# Substitutions in a nanobody against a HIT family protein

Target, a HIT family protein from Gammaproteobacteria: MSEFELDSRLATDSVLVAEGPLSQVRLMNDERYPWLILVPRLSGVTEWIDLDGEQQDKLRTELNRACKALKGTDGVEKINIGSLGNIVRQLHFHVIGRHVGDPAWPGPVWGQGQAHRFDPEVLAERVALWKERLGYSPQP

Starting nanobody, numbered sequentially along its chain: EVQLVESGGGVVQPGGSLRLSCVASRIRYSSSVMAWYRQTPGNQRDWLATITRYGETNYADSVKGRFTVSRDNAKNTVYLQMNSLRPEDTALYYCRDLFLGYWGQGTLVTVSS

Here is the predicted structure of the unmutated complex.
């Protein structure tokens, strides 16, 4: 039985914020958008339909919590949720806060422009903030 | 806590110019996206302009060509240069951190003869 291993591109492009019942919740290292991703900690899972009903319920709850954290931020006017997987096959869900005038508005953010990384000190501050907003218990 | 403070508002005649500033407080701050909004009495806040940390800008049609947003990241400051002001630009002007959702307290701009 293979242990869960995060795809190297997800590891490179995001940082861990919190652990939910099923998934890692990660912050995309792209200062253009408040952009979370959820990665179920399951080996070999590539599609939503690969999850059983209990796993789907856990992921739904995690997605709802991510959405609430984003909507609790004044100025998020829309939330985009998506799971693509054409390049990174490991199942992961994007949850992205959007507003009029953001860099890609009104289009999707995928494939638009280049990611702009946070300063490391700012990234650490953002991780702490999103961890607090998500409200999961601190874990080692 | 992060605090945004706008300044530079005042009274000007039509056709005049003003430059607004928005300073973030002591938190080491580099929001990826900062924006300017304005609010007229009895109405909701309207988005005007957005600037990313790397300088990409976007403008509402109503102000495009007249307003210019810029930033000085070393000072944690965002600017709004307003030219060719009209009476309908009279409003309370707010800056906002769109990534974190924080608002400033606003600065009043009055354009009248």

All structures and effects on binding here are computed, not measured.

## Step 1: Leu98His

Q: Binder Leu98, in CDR3, rests against target His99. What affinity change is expected from Leu98His?

A: A large decrease. No reliable pose emerges, but this contact may need a nonpolar side chain. The starting design remains the parent sequence.

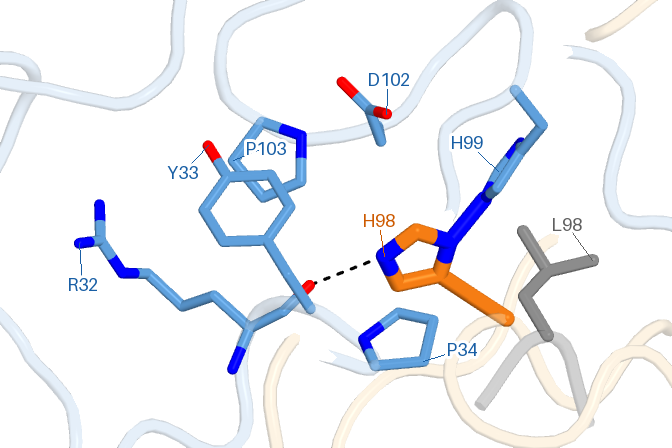
Leu98His near target His99 and Asp102, with the old side chain gray, the new one orange and target residues blue. The close-ups each come from a single predicted structure, whose polar contacts are dashed; a bond that most other predictions lack is treated as absent in the text.

## Step 2: Ser32Arg and Tyr102Asn

Q: Ser32 in CDR1 hydrogen-bonds to the backbone of target Glu31, while Tyr102 in CDR3 grazes target Leu129 and Arg133. With Ser32Arg and Tyr102Asn, is predicted binding tighter or looser?

A: Much looser. The pose is uncertain, and neither substitution can be singled out.

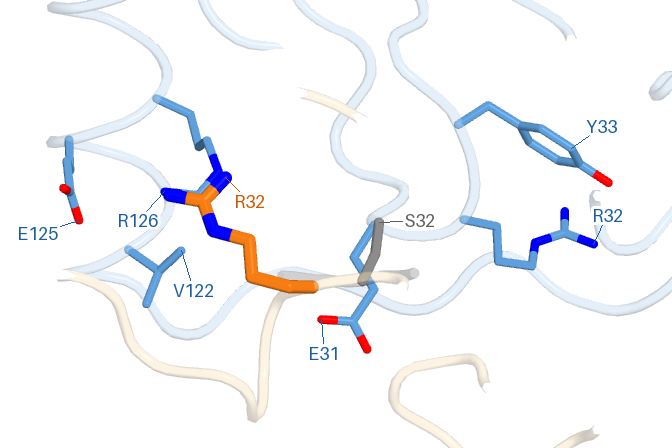
Ser32Arg, overlaid on the earlier pose, near target Glu31 and Arg126.

## Step 3: Glu56Arg

Q: Glu56 in CDR2 has no stable target contact. Does Glu56Arg weaken or strengthen the modelled grip?

A: It weakens it greatly, leaving no dependable pose. The charge reversal may matter, but the contacts offer no explanation.

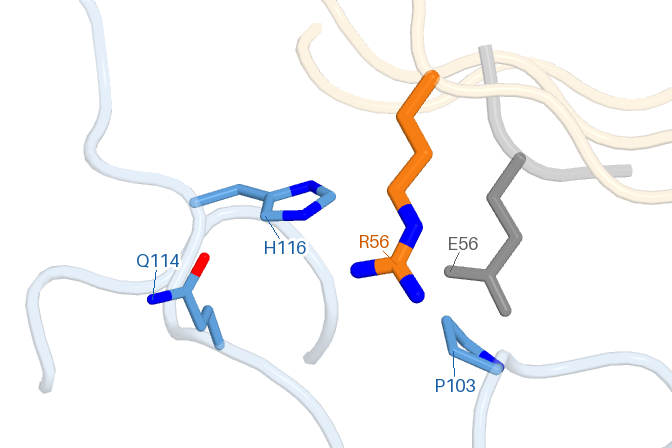
Glu56Arg near target Pro103 and His116.

## Step 4: Ile27Gln, Leu98Gly and Tyr102Trp

Q: Ile27 in CDR1 brushes target Glu125, Leu98 meets target His99, and Tyr102 skims target Leu129 and Arg133. Are Ile27Gln, Leu98Gly and Tyr102Trp together predicted to at least match the parent sequence?

A: No, they fall short. The pose is unresolved, though glycine may remove useful packing and loosen CDR3.

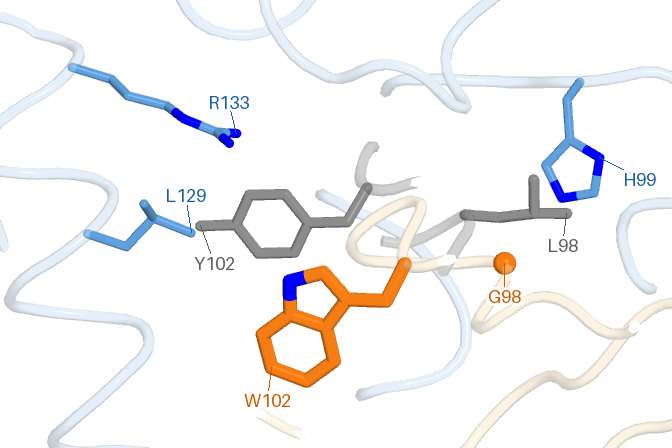
Leu98Gly and Tyr102Trp with target His99, Leu129 and Arg133.

## Step 5: Ser32Leu

Q: Binder Ser32 touches target Glu31 and bonds to its backbone. How is Ser32Leu expected to change affinity?

A: It brings a large increase and is carried forward. Leucine gives up the hydrogen bond but contacts target Glu31, Phe118 and Arg126, probably burying nonpolar surface that serine cannot reach. Binder Tyr29 and Ser30 also settle against the target helix carrying Arg126, though some packing is lost elsewhere.

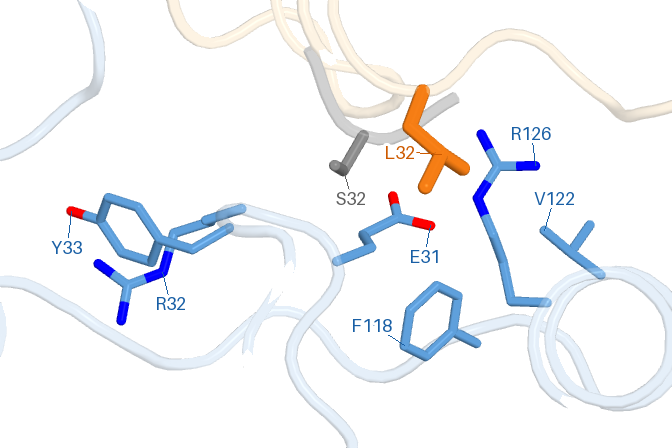
Ser32Leu among target Glu31, Phe118 and Arg126.

## Step 6: Leu32Ile, Thr52Val and Tyr102Phe

Q: Leu32 contacts target Glu31, Phe118 and Arg126, Thr52 in CDR2 grazes target Pro103, and Tyr102 now lacks a steady partner. Do Leu32Ile, Thr52Val and Tyr102Phe make a tighter or looser predicted binder?

A: Looser. Ile32 keeps the same partners, while Val52 and Phe102 have none. Binder Leu98 loses its backbone hydrogen bond to target His99, which may contribute.

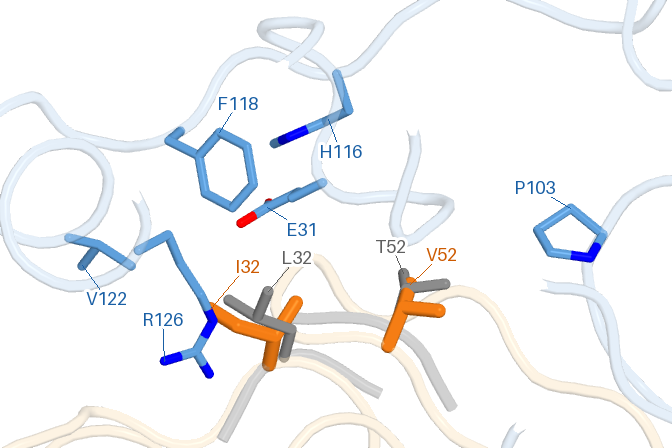
Leu32Ile and Thr52Val with target Glu31, Pro103 and Phe118.

## Step 7: Glu56Asp, Leu98Phe and Gly101Asn

Q: Glu56 skims target Arg32, Pro103 and His116, Leu98 holds target His99, and Gly101 in CDR3 brushes target Asp74. What do Glu56Asp, Leu98Phe and Gly101Asn do to the modelled grip?

A: They weaken it sharply. Without a trustworthy pose, crowding in CDR3 is only a guess.

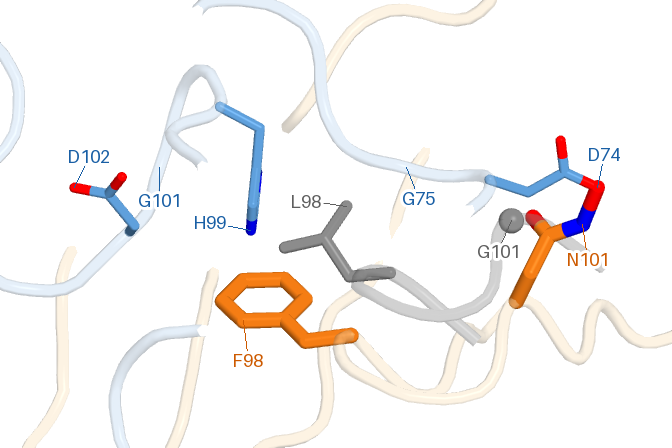
Leu98Phe and Gly101Asn near target Asp74 and His99.

## Step 8: Leu32Ala and Phe99Gln

Q: Leu32 meets target Glu31, Phe118 and Arg126, and Phe99 in CDR3 lies against target Arg32, Tyr33, Pro34 and His99. With Leu32Ala and Phe99Gln, does predicted affinity reach that of the parent sequence?

A: No, it is lower. Ala32 retains only target Glu31, while Gln99 bonds to the backbone of target Tyr33 and touches target Phe118. The new bond probably cannot repay the lost hydrophobic packing.

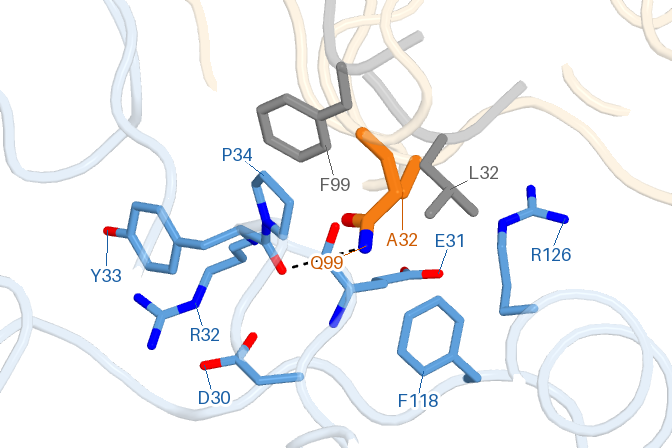
Phe99Gln and Leu32Ala with target Glu31, Tyr33 and Phe118.

## Step 9: Leu98Phe and Leu100Phe

Q: In CDR3, Leu98 holds target His99 and Leu100 touches target Leu129. What affinity change is expected from Leu98Phe with Leu100Phe?

A: A decrease. Both rings keep those partners, but the backbone hydrogen bond at position 98 moves from target His99 to Gly75. Extra bulk may reseat the loop unfavorably.

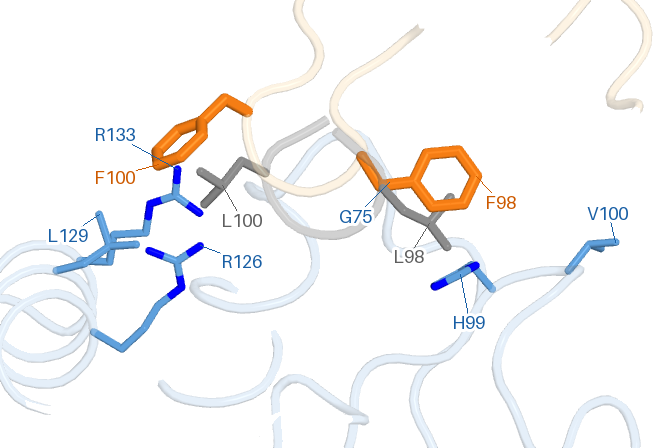
Leu98Phe and Leu100Phe near target Gly75, His99 and Leu129.

## Step 10: Ser30Thr and Tyr54Lys

Q: Ser30 in CDR1 touches target Val122 and hydrogen-bonds to target Glu125 and Arg126. Tyr54 in CDR2 contacts target Glu31, His116 and the Arg117 backbone. Is binding predicted to be tighter or looser with Ser30Thr and Tyr54Lys?

A: Tighter, and both join the parent sequence. Thr30 keeps serine's contacts while adding a methyl group, and Lys54 retains target His116 and Arg117. New hydrogen bonds from binder Glu56 to target His116 and binder Asn58 to target Asp102 may help, but neither substitution can be credited alone.

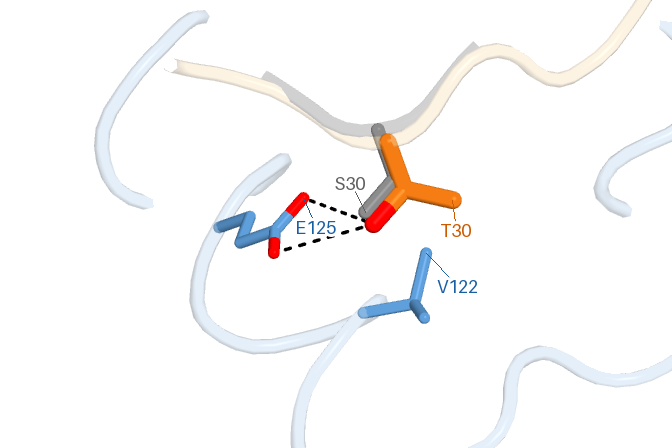
Ser30Thr beside target Val122 and Glu125.

## Step 11: Lys54Arg, Phe99Tyr and Leu100Phe

Q: Lys54 contacts target His116 and Arg117, Phe99 meets target Arg32, Tyr33 and Pro34, and Leu100 now only grazes target Thr73, Leu129 and Arg133. Do Lys54Arg, Phe99Tyr and Leu100Phe weaken or strengthen the modelled grip?

A: They strengthen it, and all are kept. Arg54 retains target His116. Tyr99 contacts target Tyr33, Pro34, Phe118 and Arg126 and hydrogen-bonds to target Trp130, while Phe100 covers target Arg126, Leu129, Trp130 and Arg133. The rings plausibly fill this partly aromatic surface better, though individual contributions are unknown.

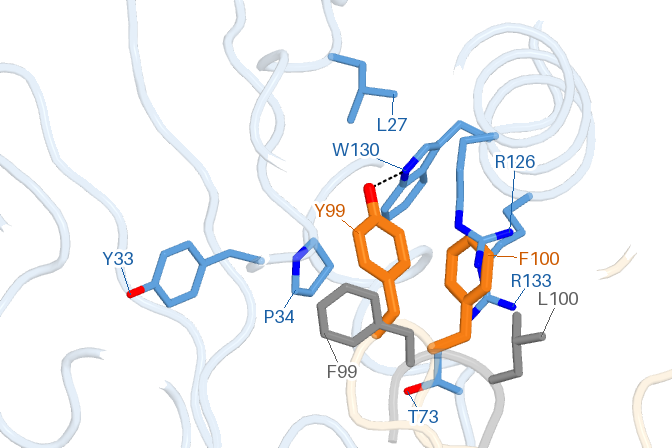
Phe99Tyr and Leu100Phe among target Tyr33, Arg126 and Trp130.

## Step 12: Val33Gln and Arg54Leu

Q: Val33 in CDR1 brushes target Glu31 and Arg32, and Arg54 leans on target His116. With Val33Gln and Arg54Leu, is the binder expected to be at least as good?

A: No, it falls far short. Gln33 makes only glancing contacts, and Leu54 loses target His116. Position 54 may need a long side chain with a polar tip.

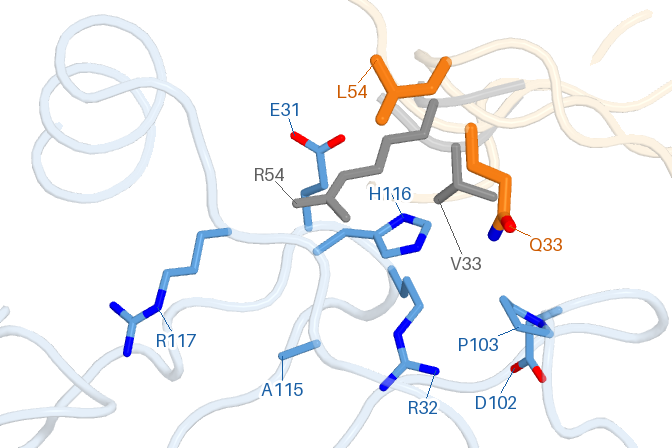
Val33Gln and Arg54Leu near target Arg32 and His116.

## Step 13: Leu98Ile

Q: Binder Leu98 holds target His99 through packing and a backbone hydrogen bond. What is the expected affinity change for Leu98Ile?

A: A large decrease. Ile98 touches target Gly75 and His99 but lacks that bond, and binder Tyr99 loses its bond to target Trp130. Branching next to the backbone may distort CDR3.

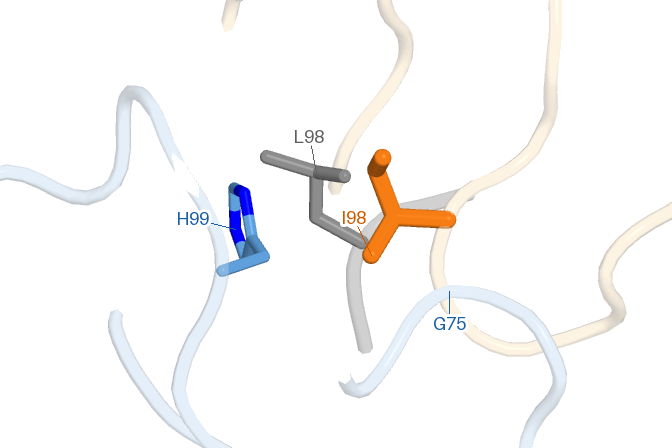
Leu98Ile beside target Gly75 and His99.

## Step 14: Tyr29Trp and Thr50Asp

Q: Tyr29 in CDR1 lies on target Arg126 and Leu129, and Thr50 in CDR2 bonds to the backbone of target Gly101. Do Tyr29Trp and Thr50Asp tighten or loosen predicted binding?

A: They loosen it greatly. Trp29 keeps only target Leu129, Asp50 disengages, and the pose shifts, parting framework Trp47 from target Val100 and Gly101. A charge at position 50 may be costly to bury.

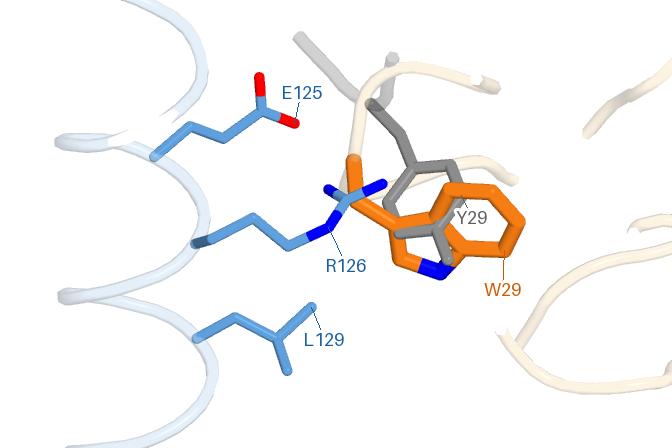
Tyr29Trp near target Arg126 and Leu129.

## Step 15: Tyr29Lys and Tyr99Ile

Q: Binder Tyr29 covers target Arg126 and Leu129, while Tyr99 nestles among target Tyr33, Pro34, Phe118, Arg126 and Trp130. How do Tyr29Lys and Tyr99Ile affect the computed grip?

A: They weaken it severely. Lys29 has no lasting contact, and Ile99 keeps only target Tyr33 and Pro34. Lost aromatic packing is the likely cause.

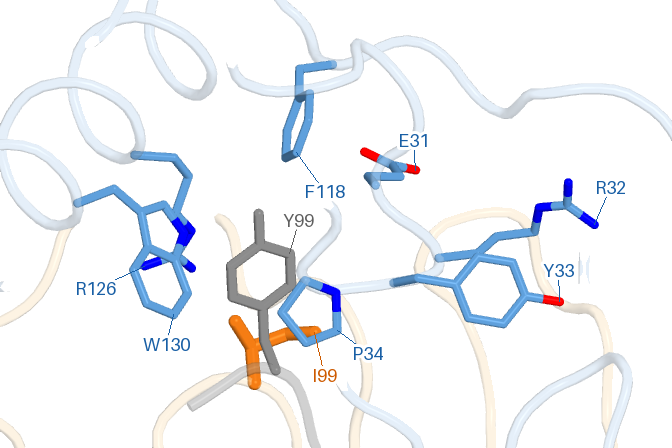
Tyr99Ile with target Tyr33, Pro34 and Trp130.

## Step 16: Tyr29Met, Arg53His and Asn58Pro

Q: Tyr29 rests on target Arg126 and Leu129. In CDR2, Arg53 forms salt bridges with target Glu31 and Asp119, and Asn58 skims target Gly101 and Asp102. Does predicted affinity hold up under Tyr29Met, Arg53His and Asn58Pro?

A: No, it drops steeply. Met29 and Pro58 lack steady partners, and the shorter, mostly neutral His53 touches target Glu31 without either bridge. Binder Thr30 also loses its hold on target Val122 and Glu125, so several losses probably combine.

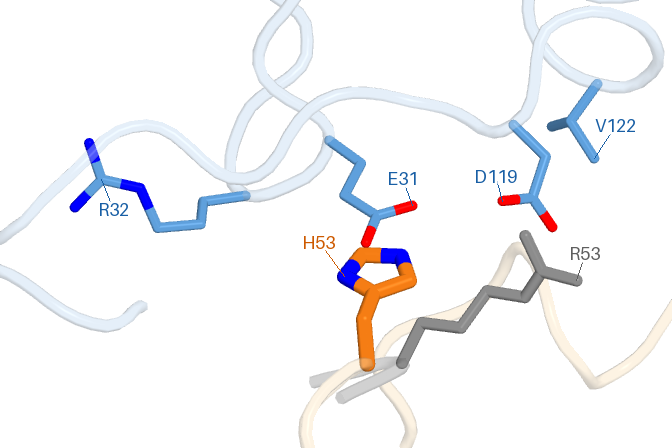
Arg53His near target Glu31 and Asp119.

## Step 17: Arg54Lys and Gly101Pro

Q: Binder Arg54 touches target His116, and binder Gly101 grazes target Asp74 and Gly75. What affinity change is expected from Arg54Lys with Gly101Pro?

A: A large decrease, although Lys54 adds a salt bridge to target Glu31 and Pro101 meets target Thr73. Lysine was tolerated in step 10, so proline's constraint on CDR3 seems the likelier cause.

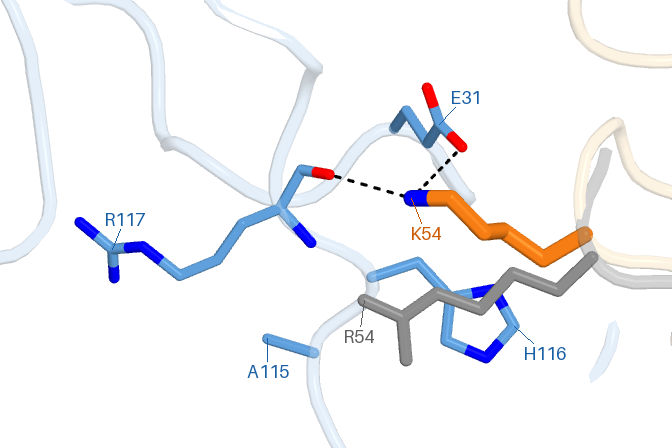
Arg54Lys with target Glu31, His116 and Arg117.

## Step 18: Arg96Lys

Q: Arg96 in CDR3 bonds to the backbone of target Gly75 and forms a salt bridge with target Glu77. Is Arg96Lys predicted to bind more tightly or more loosely than the parent sequence?

A: Neither; the two are about level, and the parent sequence stays. Lys96 keeps the bridge and hydrogen-bonds to target His99 instead, suggesting that either positive side chain serves.

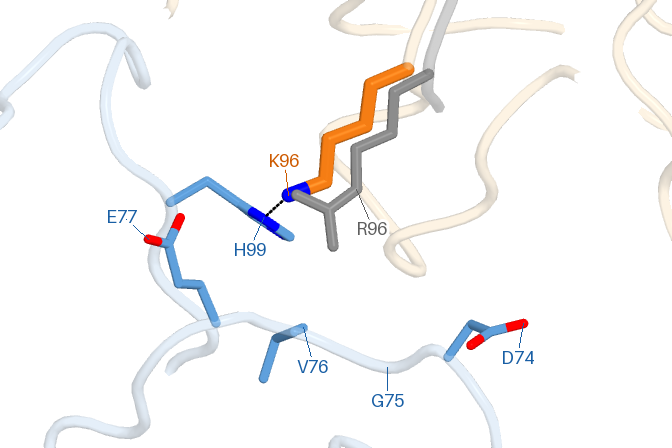
Arg96Lys near target Gly75, Glu77 and His99.

## The resulting design

The best design carries Ser30Thr, Ser32Leu, Tyr54Arg, Phe99Tyr and Leu100Phe. It has a confidently modelled interface and is predicted to bind far better than the start.

Its sequence: EVQLVESGGGVVQPGGSLRLSCVASRIRYTSLVMAWYRQTPGNQRDWLATITRRGETNYADSVKGRFTVSRDNAKNTVYLQMNSLRPEDTALYYCRDLYFGYWGQGTLVTVSS

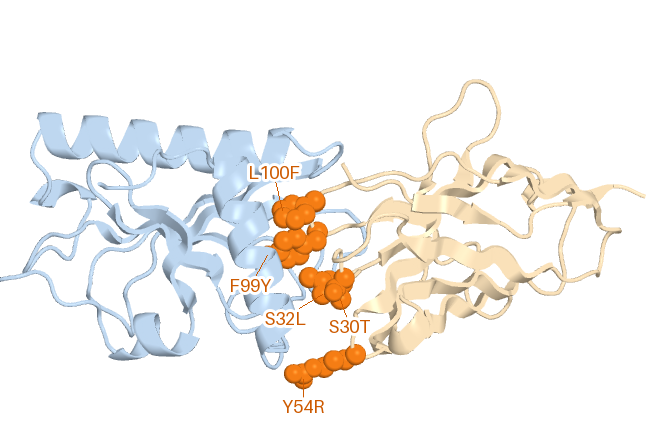
The final complex, with the target pale blue, the binder pale orange and side chains that differ from the start as orange spheres.

## What this target wants

The predictions favor hydrophobic and aromatic packing around target Phe118 and the helix spanning Val122 to Arg133. Leucine at binder position 32 has the clearest support, being the only isolated gain. Binder Tyr99, Phe100 and Thr30, each introduced alongside other substitutions, join Tyr29 on that surface.

Around this core, the models favor binder Arg53 against target Glu31 and Asp119, arginine or lysine at 96 against target Glu77, and binder Arg54 and Glu56 beside target His116. Binder Trp47 and Thr50 cover target Gly101, and binder Leu98 holds target His99.

The predictions argue against replacing Leu98, even with isoleucine, and against arginine at 56. Less certainly, since these came in combinations, they discourage shrinking Leu32, removing the rings at 29 and 99, and placing aspartate at 50, leucine at 54 or proline at 101.